Mutating an antibody against an Aip3p/Bud6 domain protein

The target was an Aip3p/Bud6 N-terminal domain-containing protein from Agaricaceae: MSSKSTSTNSRGSSGANNSDPHRNLRAPGDVPNAVRQLLLSTKDLQTILGQWSLGSATETEISNIFVKVGTDFHTTIDAFAYYGIDLNHIGTFIEDLRTVLEQCLSNDPTPEMLNEYMPGVRKVLYRLLKGLQARQQAWQSASGRAAFMSTDEAGWTL

The starting binder was an antibody Fv, numbered sequentially along each chain: VH: QVQLQQSAAELARPGASVKMSCKASGYTFTGYSIHWVKQRPGQGLEWIGYIRSSSGTAEYNQNFKDKTTLTADKSSSTAYMQLNSLTSEDSAVYYCARANASPELAYWGQGTLVTVSA VL: DIVLTQSPASLAVSLGQRATISCRASESLSFYDDTALNWFQQTPGQPPKLLIYGASKLQSGVPARFSGSGSGTDFSLNIHPMEEDDTAMYFCQQDLVTPLTFGGGTKLEIK

Folding the sequences together gives this model.
């Protein structure tokens, strides 16, 4: 059953079906949840890279998590867009992340090799975090809600 | 061996455009970004921007956004920079550099001298 | 933009002695457990050469007499012992955020 409807000045939302009982239907503009999922998937990405370096995860598993990060980033863009807030200043995030991951994965999976590439991965993630923080006040003003993100760069808490 | 071979010096008049090249060899071109750096005679270094060799998309220093266009050709492993509406302020050596893992600029071309004079 | 301020602008050091060049950043260059500060050497007519990355990590092929230290906003490049070939310009550079930025440079020469 489709759940989509059209607003007065905008395109409608996409529909859903009944084949996935765990489908999460979110209210439009749910920035805190979208950001939370994005930060969780970026943490999962770092974890799986560690496992790959030890021989306990495959490049396919990394690719699957990267796709999840991409999906979560697009969901985050959509959530901010509900409030008229763009994320264009970090619009290159997914491409930047793909580039550094492709560089890393072109090498043998060892902890030493991962240590060489992890600073590049972390810089991309750092820029994402700072870019989201830069939109926090605009979102709080538009939504009337508390912050979606703490100021802790290394440890965003849910 | 990673090498970046840049095109020859350019002599141009004010208002003209020049396009210089940076030919990469010794590595997989699409796996690394190419950065561009300006150095005026006897002066420091200014970062212009970089191009992602894989996608052909670029990011620019805002100061150069209207001055420069960065492109890449995967089939020839060559990055290009075009400078538009030249003025005497554009007289400089322009370097290309390949980013490393973190992403330090470890490999540099020899530079292309651009001289803008009436 | 992150501003990098080098000091001194010019330095003369006797052969065999220690040269120390400072770089101060307008904001912290720390990210996670790492640091985004690099050092370059440039001799006249040559491109910059990477010496140090991550504040203190020696680039492959660079002599061990070069070392880097510091964290946060304050960094140093040390050269000991000073040799004739070390006469050059030295630049610090940050790669934490775009635009990437360089220090103004330090001219190092033999006293």
């Amino acid at each position: 059953m489709s759940s989509k409807s059209t607003s007065t000045n905008s395109r409608g939302s996409s529909g859903a079906n009944n084949s996935d009982p765990h489908r999460n239907l979110r209210a439009p503009g749910d920035v805190p949840n979208a950001v939370r999922q994005l930060l969780l998937s970026t943490k999962d990405l770092q974890t799986i890279l560690g496992q790959w370096s030890l021989g306990s995860a495959t490049e396919t598993e990394i690719s699957n998590i990267f796709v999840k990060v991409g999906t979560d980033f697009h969901t985050t863009i959509d959530a901010f867009a509900y409030y008229g807030i763009d994320l264009n200043h970090i619009g290159t995030f997914i491409e930047d992340l793909r580039t550094v991951l492709e560089q890393c994965l072109s090498n043998d999976p060892t902890p030493e090799m991962l240590n060489e590439y992890m600073p590049g991965v972390r810089k991309v993630l750092y820029r994402l975090l700072k870019g989201l923080q830069a939109r926090q006040q605009a979102w709080q003003s538009a939504s009337g809600r508390a912050a979606f993100m703490s100021t802790d760069e290394a440890g965003w808490t849910l | 061996q990673v090498q970046l071979q840049q095109s020859a010096a350019e002599l141009a008049r004010p208002g003209a455009s020049v396009k210089m090249s940076c030919k990469a060899s010794g590595y997989t071109f699409t796996g690394y970004s190419i950065h561009w750096v300006k150095q005026r005679p006897g002066q420091g270094l200014e970062w212009i921007g970089y191009i992602r060799s894989s996608s052909g998309t670029a990011e620019y220093n805002q100061n150069f956004k209207d001055k420069t266009t960065l492109t890449a050709d995967k089939s020839s492993s060559t990055a290009y920079m075009q400078l538009n509406s030249l003025t005497s302020e554009d007289s400089a050596v322009y370097y290309c550099a390949r980013a490393n893992a973190s992403p330090e600029l470890a490999y540099w071309g020899q530079g292309t001298l651009v001289t803008v004079s009436a | 933009d992150i501003v990098l301020t080098q000091s001194p602008a010019s330095l003369a050091v006797s052969l065999g002695q220690r040269a120390t060049i400072s770089c101060r950043a307008s904001e912290s260059l720390s990210f996670y457990d790492d640091t985004a500060l690099n050092w370059f050497q440039q001799t006249p007519g040559q491109p910059p050469k990477l010496l140090i990355y991550g504040a203190s990590k020696l680039q492959s092929g660079v002599p061990a007499r070069f070392s880097g230290s510091g964290s946060g906003t304050d960094f140093s490049l040390n050269i000991h012992p000073m040799e004739e070939d070390d006469t050059a310009m030295y630049f610090c550079q940050q790669d934490l955020v775009t635009p990437l930025t360089f220090g103004g440079g330090t001219k190092l020469e033999i006293k």

The site was helical. The heavy chain faced the target's acidic Glu95 and Asp96, along with Gln103 and Tyr117. The light chain faced its basic Arg122, Lys123 and Arg127, along with Pro119 and Tyr126. All structures and outcomes here are computed predictions, unverified by experiment.

The first trial paired heavy-chain Thr57→Ile with light-chain Asp95→Ile. The threonine had hydrogen-bonded to target Glu95, and the aspartate had formed a salt bridge with target Lys123. With these mutations, the binder's predicted hold loosened sharply. The antibody could not be placed reliably, perhaps because isoleucine can supply neither polar interaction.

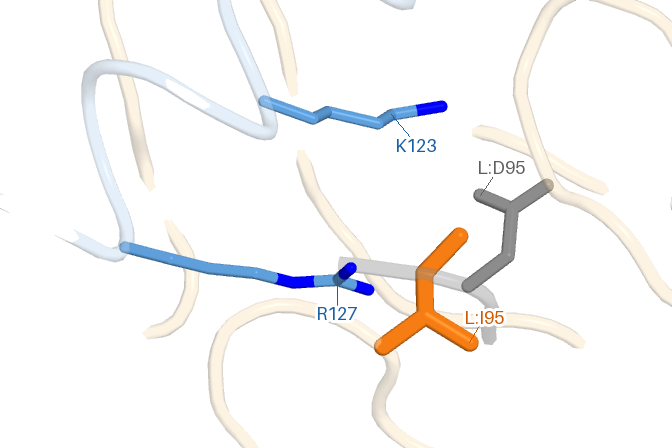
Light-chain Asp95→Ile, with the old side chain gray, the new one orange, and target Lys123 and Arg127 blue. The close-ups each come from a single predicted structure, whose polar contacts are dashed; the text follows the consensus of the predictions, so the two can differ.

Heavy-chain Gly31 had hydrogen-bonded through its backbone to target Gln103, while light-chain Thr98 grazed target Arg127. Consider heavy-chain Gly31→Arg with light-chain Thr98→Arg, which improved predicted binding and became the template, the base for further mutations. Arg31 kept the backbone bond. Arg98 gained a salt bridge to target Asp96, possibly outweighing repulsion from nearby target Arg127, though neither mutation was tested alone.

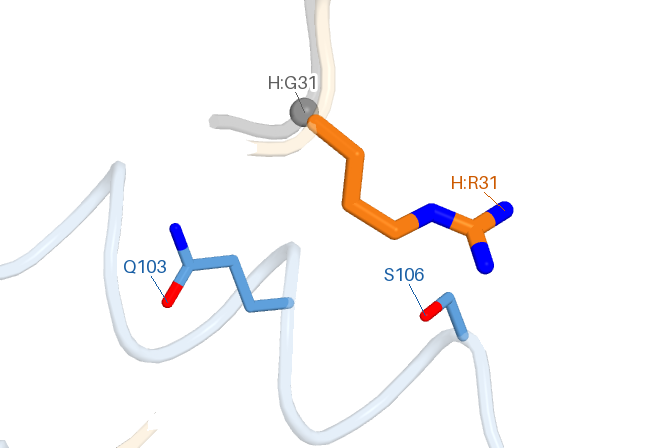
Heavy-chain Gly31→Arg beside target Gln103 and Ser106.

Next came heavy-chain Tyr32→Thr/Glu59→Asn with light-chain Tyr32→Phe. The old residues had contacted target Tyr117, Thr92 and Arg122, respectively. This variant showed essentially unchanged predicted binding and was not kept. Both new heavy-chain residues only brushed the target, while the phenylalanine lay against target Arg122, Tyr126, Leu129 and Leu158. Gains and losses may have cancelled.

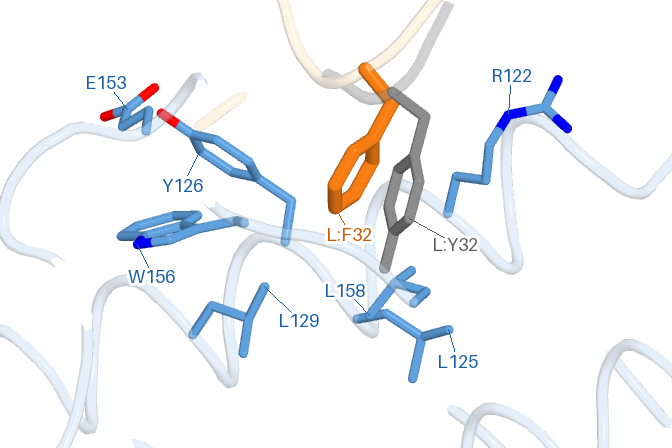
Light-chain Tyr32→Phe among target Arg122, Tyr126, Leu129 and Leu158.

Heavy-chain Ser102→Ala and light-chain Tyr32→Leu replaced a serine touching target Pro119 and Lys123 and a ring resting on target Arg122. Predicted binding went down. Alanine lost the backbone hydrogen bond to Lys123, and leucine, though still against Arg122, may have suited its flat charged group less well than a ring.

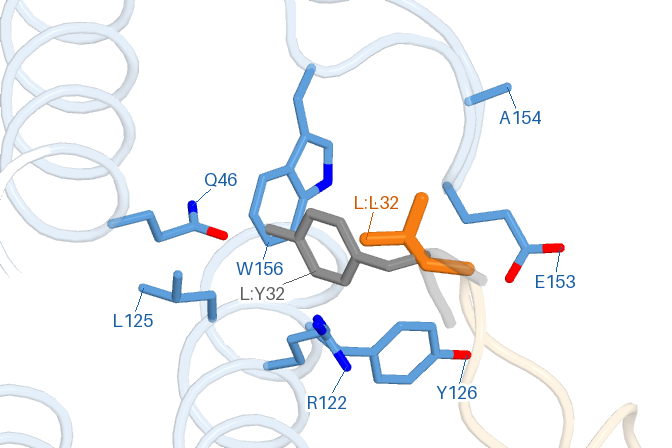
Light-chain Tyr32→Leu near target Arg122, Leu125 and Tyr126.

Light-chain Tyr32→Ile/Asp95→Glu changed that same ring and the partner of target Lys123. With these in place, the binder fell far short of the template in predicted binding. Both new residues kept the main contacts, salt bridge included, so the contacts do not readily explain so large a drop.

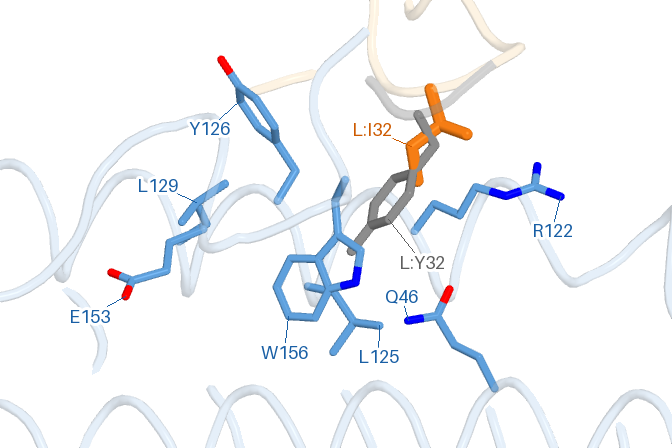
Light-chain Tyr32→Ile near target Arg122, Tyr126 and Leu129.

Another trial combined heavy-chain Arg52→Lys with light-chain Phe31→His/Arg98→Lys. Both arginines had paired with the target's acidic patch, and the phenylalanine had nestled among target Pro119, Arg122, Lys123 and Tyr126. With this set, the modelled hold loosened greatly. The lysines preserved the salt bridges, but histidine lost Pro119, suggesting that a smaller, more polar ring fitted poorly.

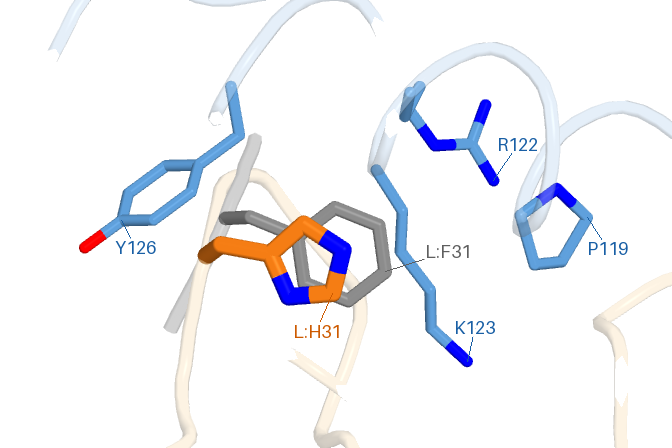
Light-chain Phe31→His among target Pro119, Arg122, Lys123 and Tyr126.

Heavy-chain Ala101 and Ser102 had rested on target Tyr117 and Pro119. Consider Ala101→Ser/Ser102→His, which left predicted binding about the same and was set aside. Both contacts survived, and the histidine side chain took over the backbone's hydrogen bonding to target Lys123, a seemingly even trade.

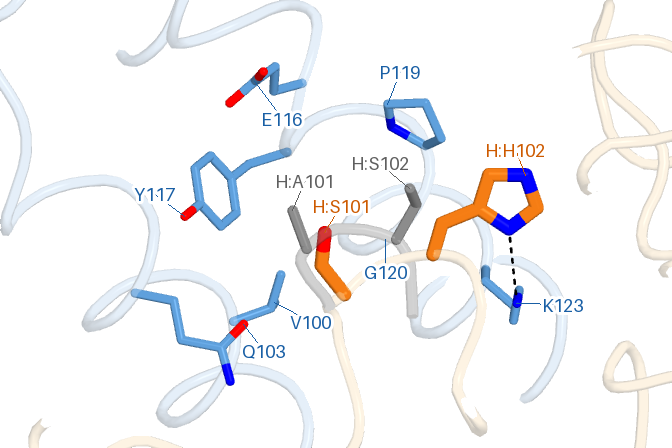
Heavy-chain Ala101→Ser/Ser102→His beside target Tyr117, Pro119 and Lys123.

Light-chain Ser30→Thr/Asp33→Leu altered a glancing contact with target Tyr126 and a salt bridge to target Arg122. The variant showed reduced predicted binding. Neither new residue touched the target consistently. Removing an acid beside a basic patch was the likelier cost, even though light-chain Asp34 picked up a bridge to Arg122.

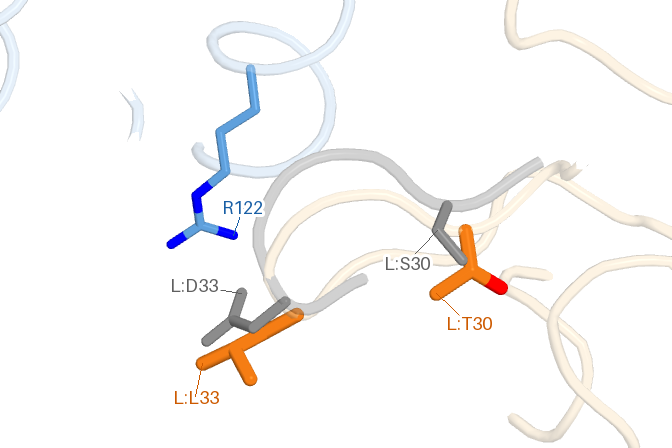
Light-chain Ser30→Thr/Asp33→Leu with target Arg122.

Heavy-chain Ala101→Pro came with light-chain Val97→Leu/Arg98→Leu. The alanine had touched target Tyr117, the valine had skimmed target Tyr126 and Arg127, and the arginine had bridged to target Asp96. Predicted binding stayed roughly put, and the template was retained. Proline kept Tyr117, while the leucines met target Tyr126, Lys130 and Arg127. Added packing and relief of charge repulsion may have offset the lost bridge.

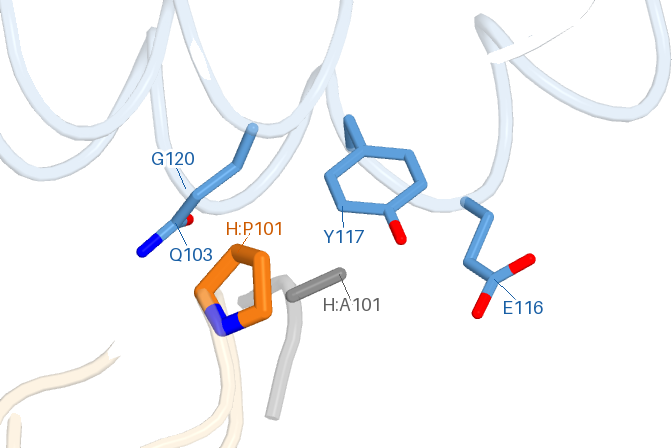
Heavy-chain Ala101→Pro near target Gln103, Glu116 and Tyr117.

Heavy-chain Arg31→Ser/Arg52→Tyr replaced one arginine whose backbone bonded to target Gln103 and another that bridged target Glu95 and Asp96. With both in place, the binder roughly matched the template in the predictions and was not adopted. Serine kept the backbone bond, and tyrosine hydrogen-bonded to Asp96, suggesting that neither positive charge was essential.

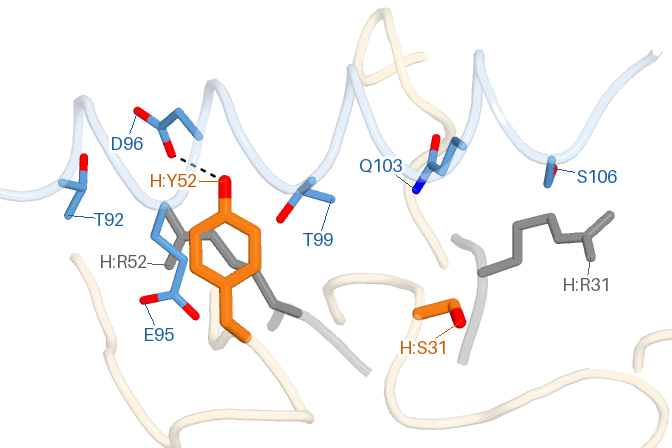
Heavy-chain Arg31→Ser/Arg52→Tyr with target Glu95, Asp96, Thr99 and Gln103.

Light-chain Ser30→Ile/Tyr32→Pro revisited the serine grazing target Tyr126 and the ring on target Arg122. With this pair, the predicted hold became much looser. Isoleucine remained peripheral, and proline scarcely reached the target. Lost aromatic packing or a constrained loop backbone could have been responsible.

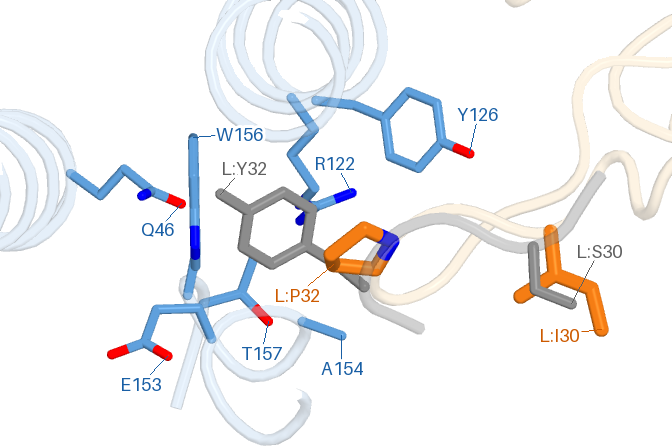
Light-chain Ser30→Ile/Tyr32→Pro near target Arg122 and Tyr126.

Heavy-chain Arg52 still bridged the target's two acids, while light-chain Ser30 skimmed target Tyr126 and Phe31 lay against it. Consider heavy-chain Arg52→Asn with light-chain Ser30→Thr/Phe31→Tyr, which improved predicted binding and became the new template. Asparagine hydrogen-bonded to target Thr99, and threonine stayed marginal. Tyrosine rested on target Arg122, Lys123 and Tyr126 and added a hydrogen bond to the backbone of target Pro119. Either new bond may have helped.

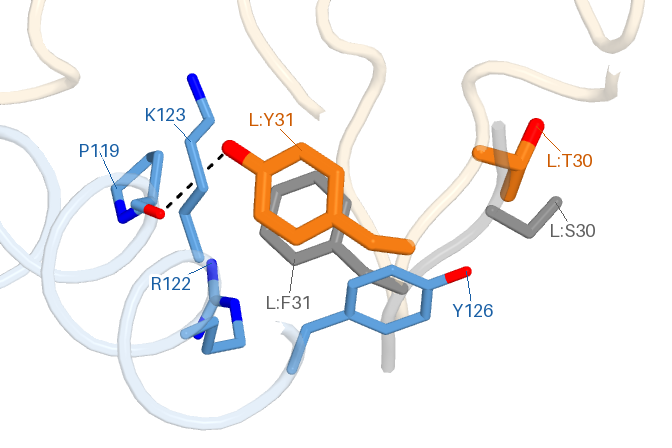
Light-chain Ser30→Thr/Phe31→Tyr with target Pro119, Arg122, Lys123 and Tyr126.

Heavy-chain Tyr32→Lys and light-chain Tyr31→Arg then replaced a ring on target Gln103 and the newly installed tyrosine. The variant showed greatly reduced predicted binding, with no dependable bound arrangement. An arginine among the target's basic residues was plausibly repelled, and losing both rings may have added to the cost.

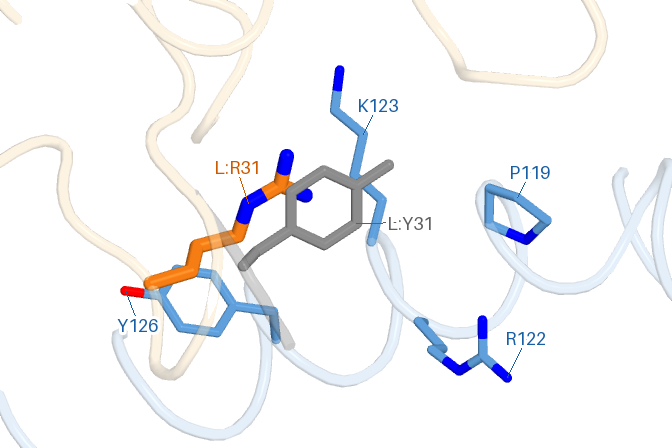
Light-chain Tyr31→Arg with target Pro119, Arg122, Lys123 and Tyr126.

Heavy-chain Ala101→Gln and light-chain Leu96→Tyr enlarged residues lying against target Tyr117 and Tyr126, respectively. Predicted binding went down steeply. Glutamine reached target Glu116, and tyrosine leaned on target Lys123 and Arg127 instead of Tyr126. The antibody shifted, and heavy-chain Arg31 and Tyr32 lost target Gln103, suggesting that the added bulk did not fit.

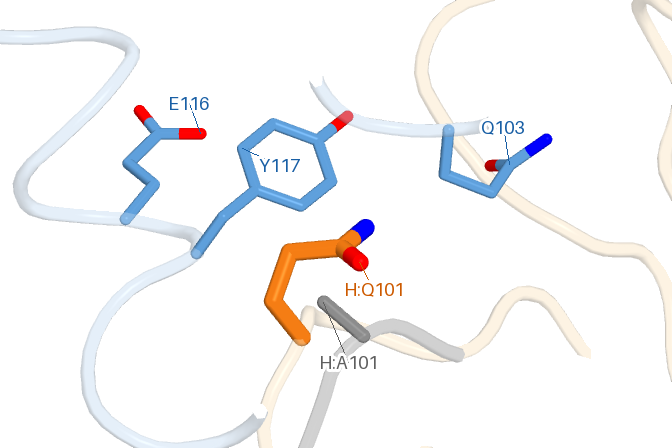
Heavy-chain Ala101→Gln near target Gln103, Glu116 and Tyr117.

The best design, predicted to bind far better than the start, carried heavy-chain Gly31→Arg/Arg52→Asn and light-chain Ser30→Thr/Phe31→Tyr/Thr98→Arg: VH: QVQLQQSAAELARPGASVKMSCKASGYTFTRYSIHWVKQRPGQGLEWIGYINSSSGTAEYNQNFKDKTTLTADKSSSTAYMQLNSLTSEDSAVYYCARANASPELAYWGQGTLVTVSA VL: DIVLTQSPASLAVSLGQRATISCRASESLTYYDDTALNWFQQTPGQPPKLLIYGASKLQSGVPARFSGSGSGTDFSLNIHPMEEDDTAMYFCQQDLVRPLTFGGGTKLEIK

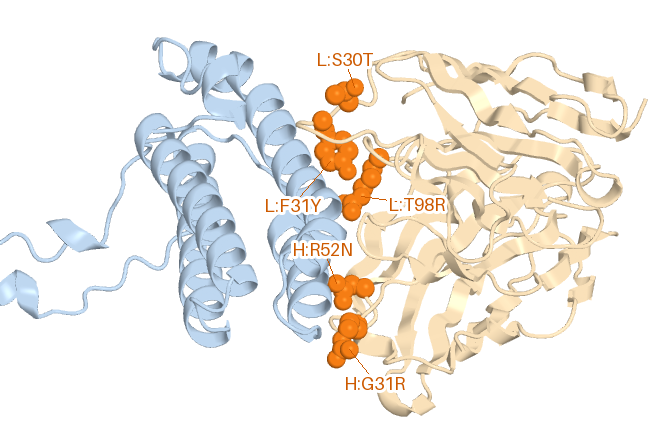
The final complex, with the target pale blue, the binder pale orange and the mutated side chains as orange spheres.

Because mutations came in groups, lessons about single positions remain inferences. Against the target's basic patch, the predictions favored aromatic rings at light-chain positions 31 and 32, with tyrosine at 31 able to bond to the target backbone. They also favored keeping light-chain Asp33 and Asp34 near target Arg122, Asp95 opposite target Lys123, and Leu96 against target Tyr126. Light-chain position 98 accepted either a salt-bridging arginine or a packing leucine.

Around the acidic patch, the predictions favored neutral hydrogen-bonding side chains: heavy-chain Tyr50, Asn52, Ser55 and Thr57. Heavy-chain positions 31 and 32 held target Gln103 through a backbone bond and ring packing, and a compact residue at heavy-chain 101 suited target Tyr117. The changes to avoid were histidine or arginine at light-chain 31, nonaromatic residues at light-chain 32, replacement of light-chain Asp33 or Asp95, and added bulk at heavy-chain 101 and light-chain 96 together.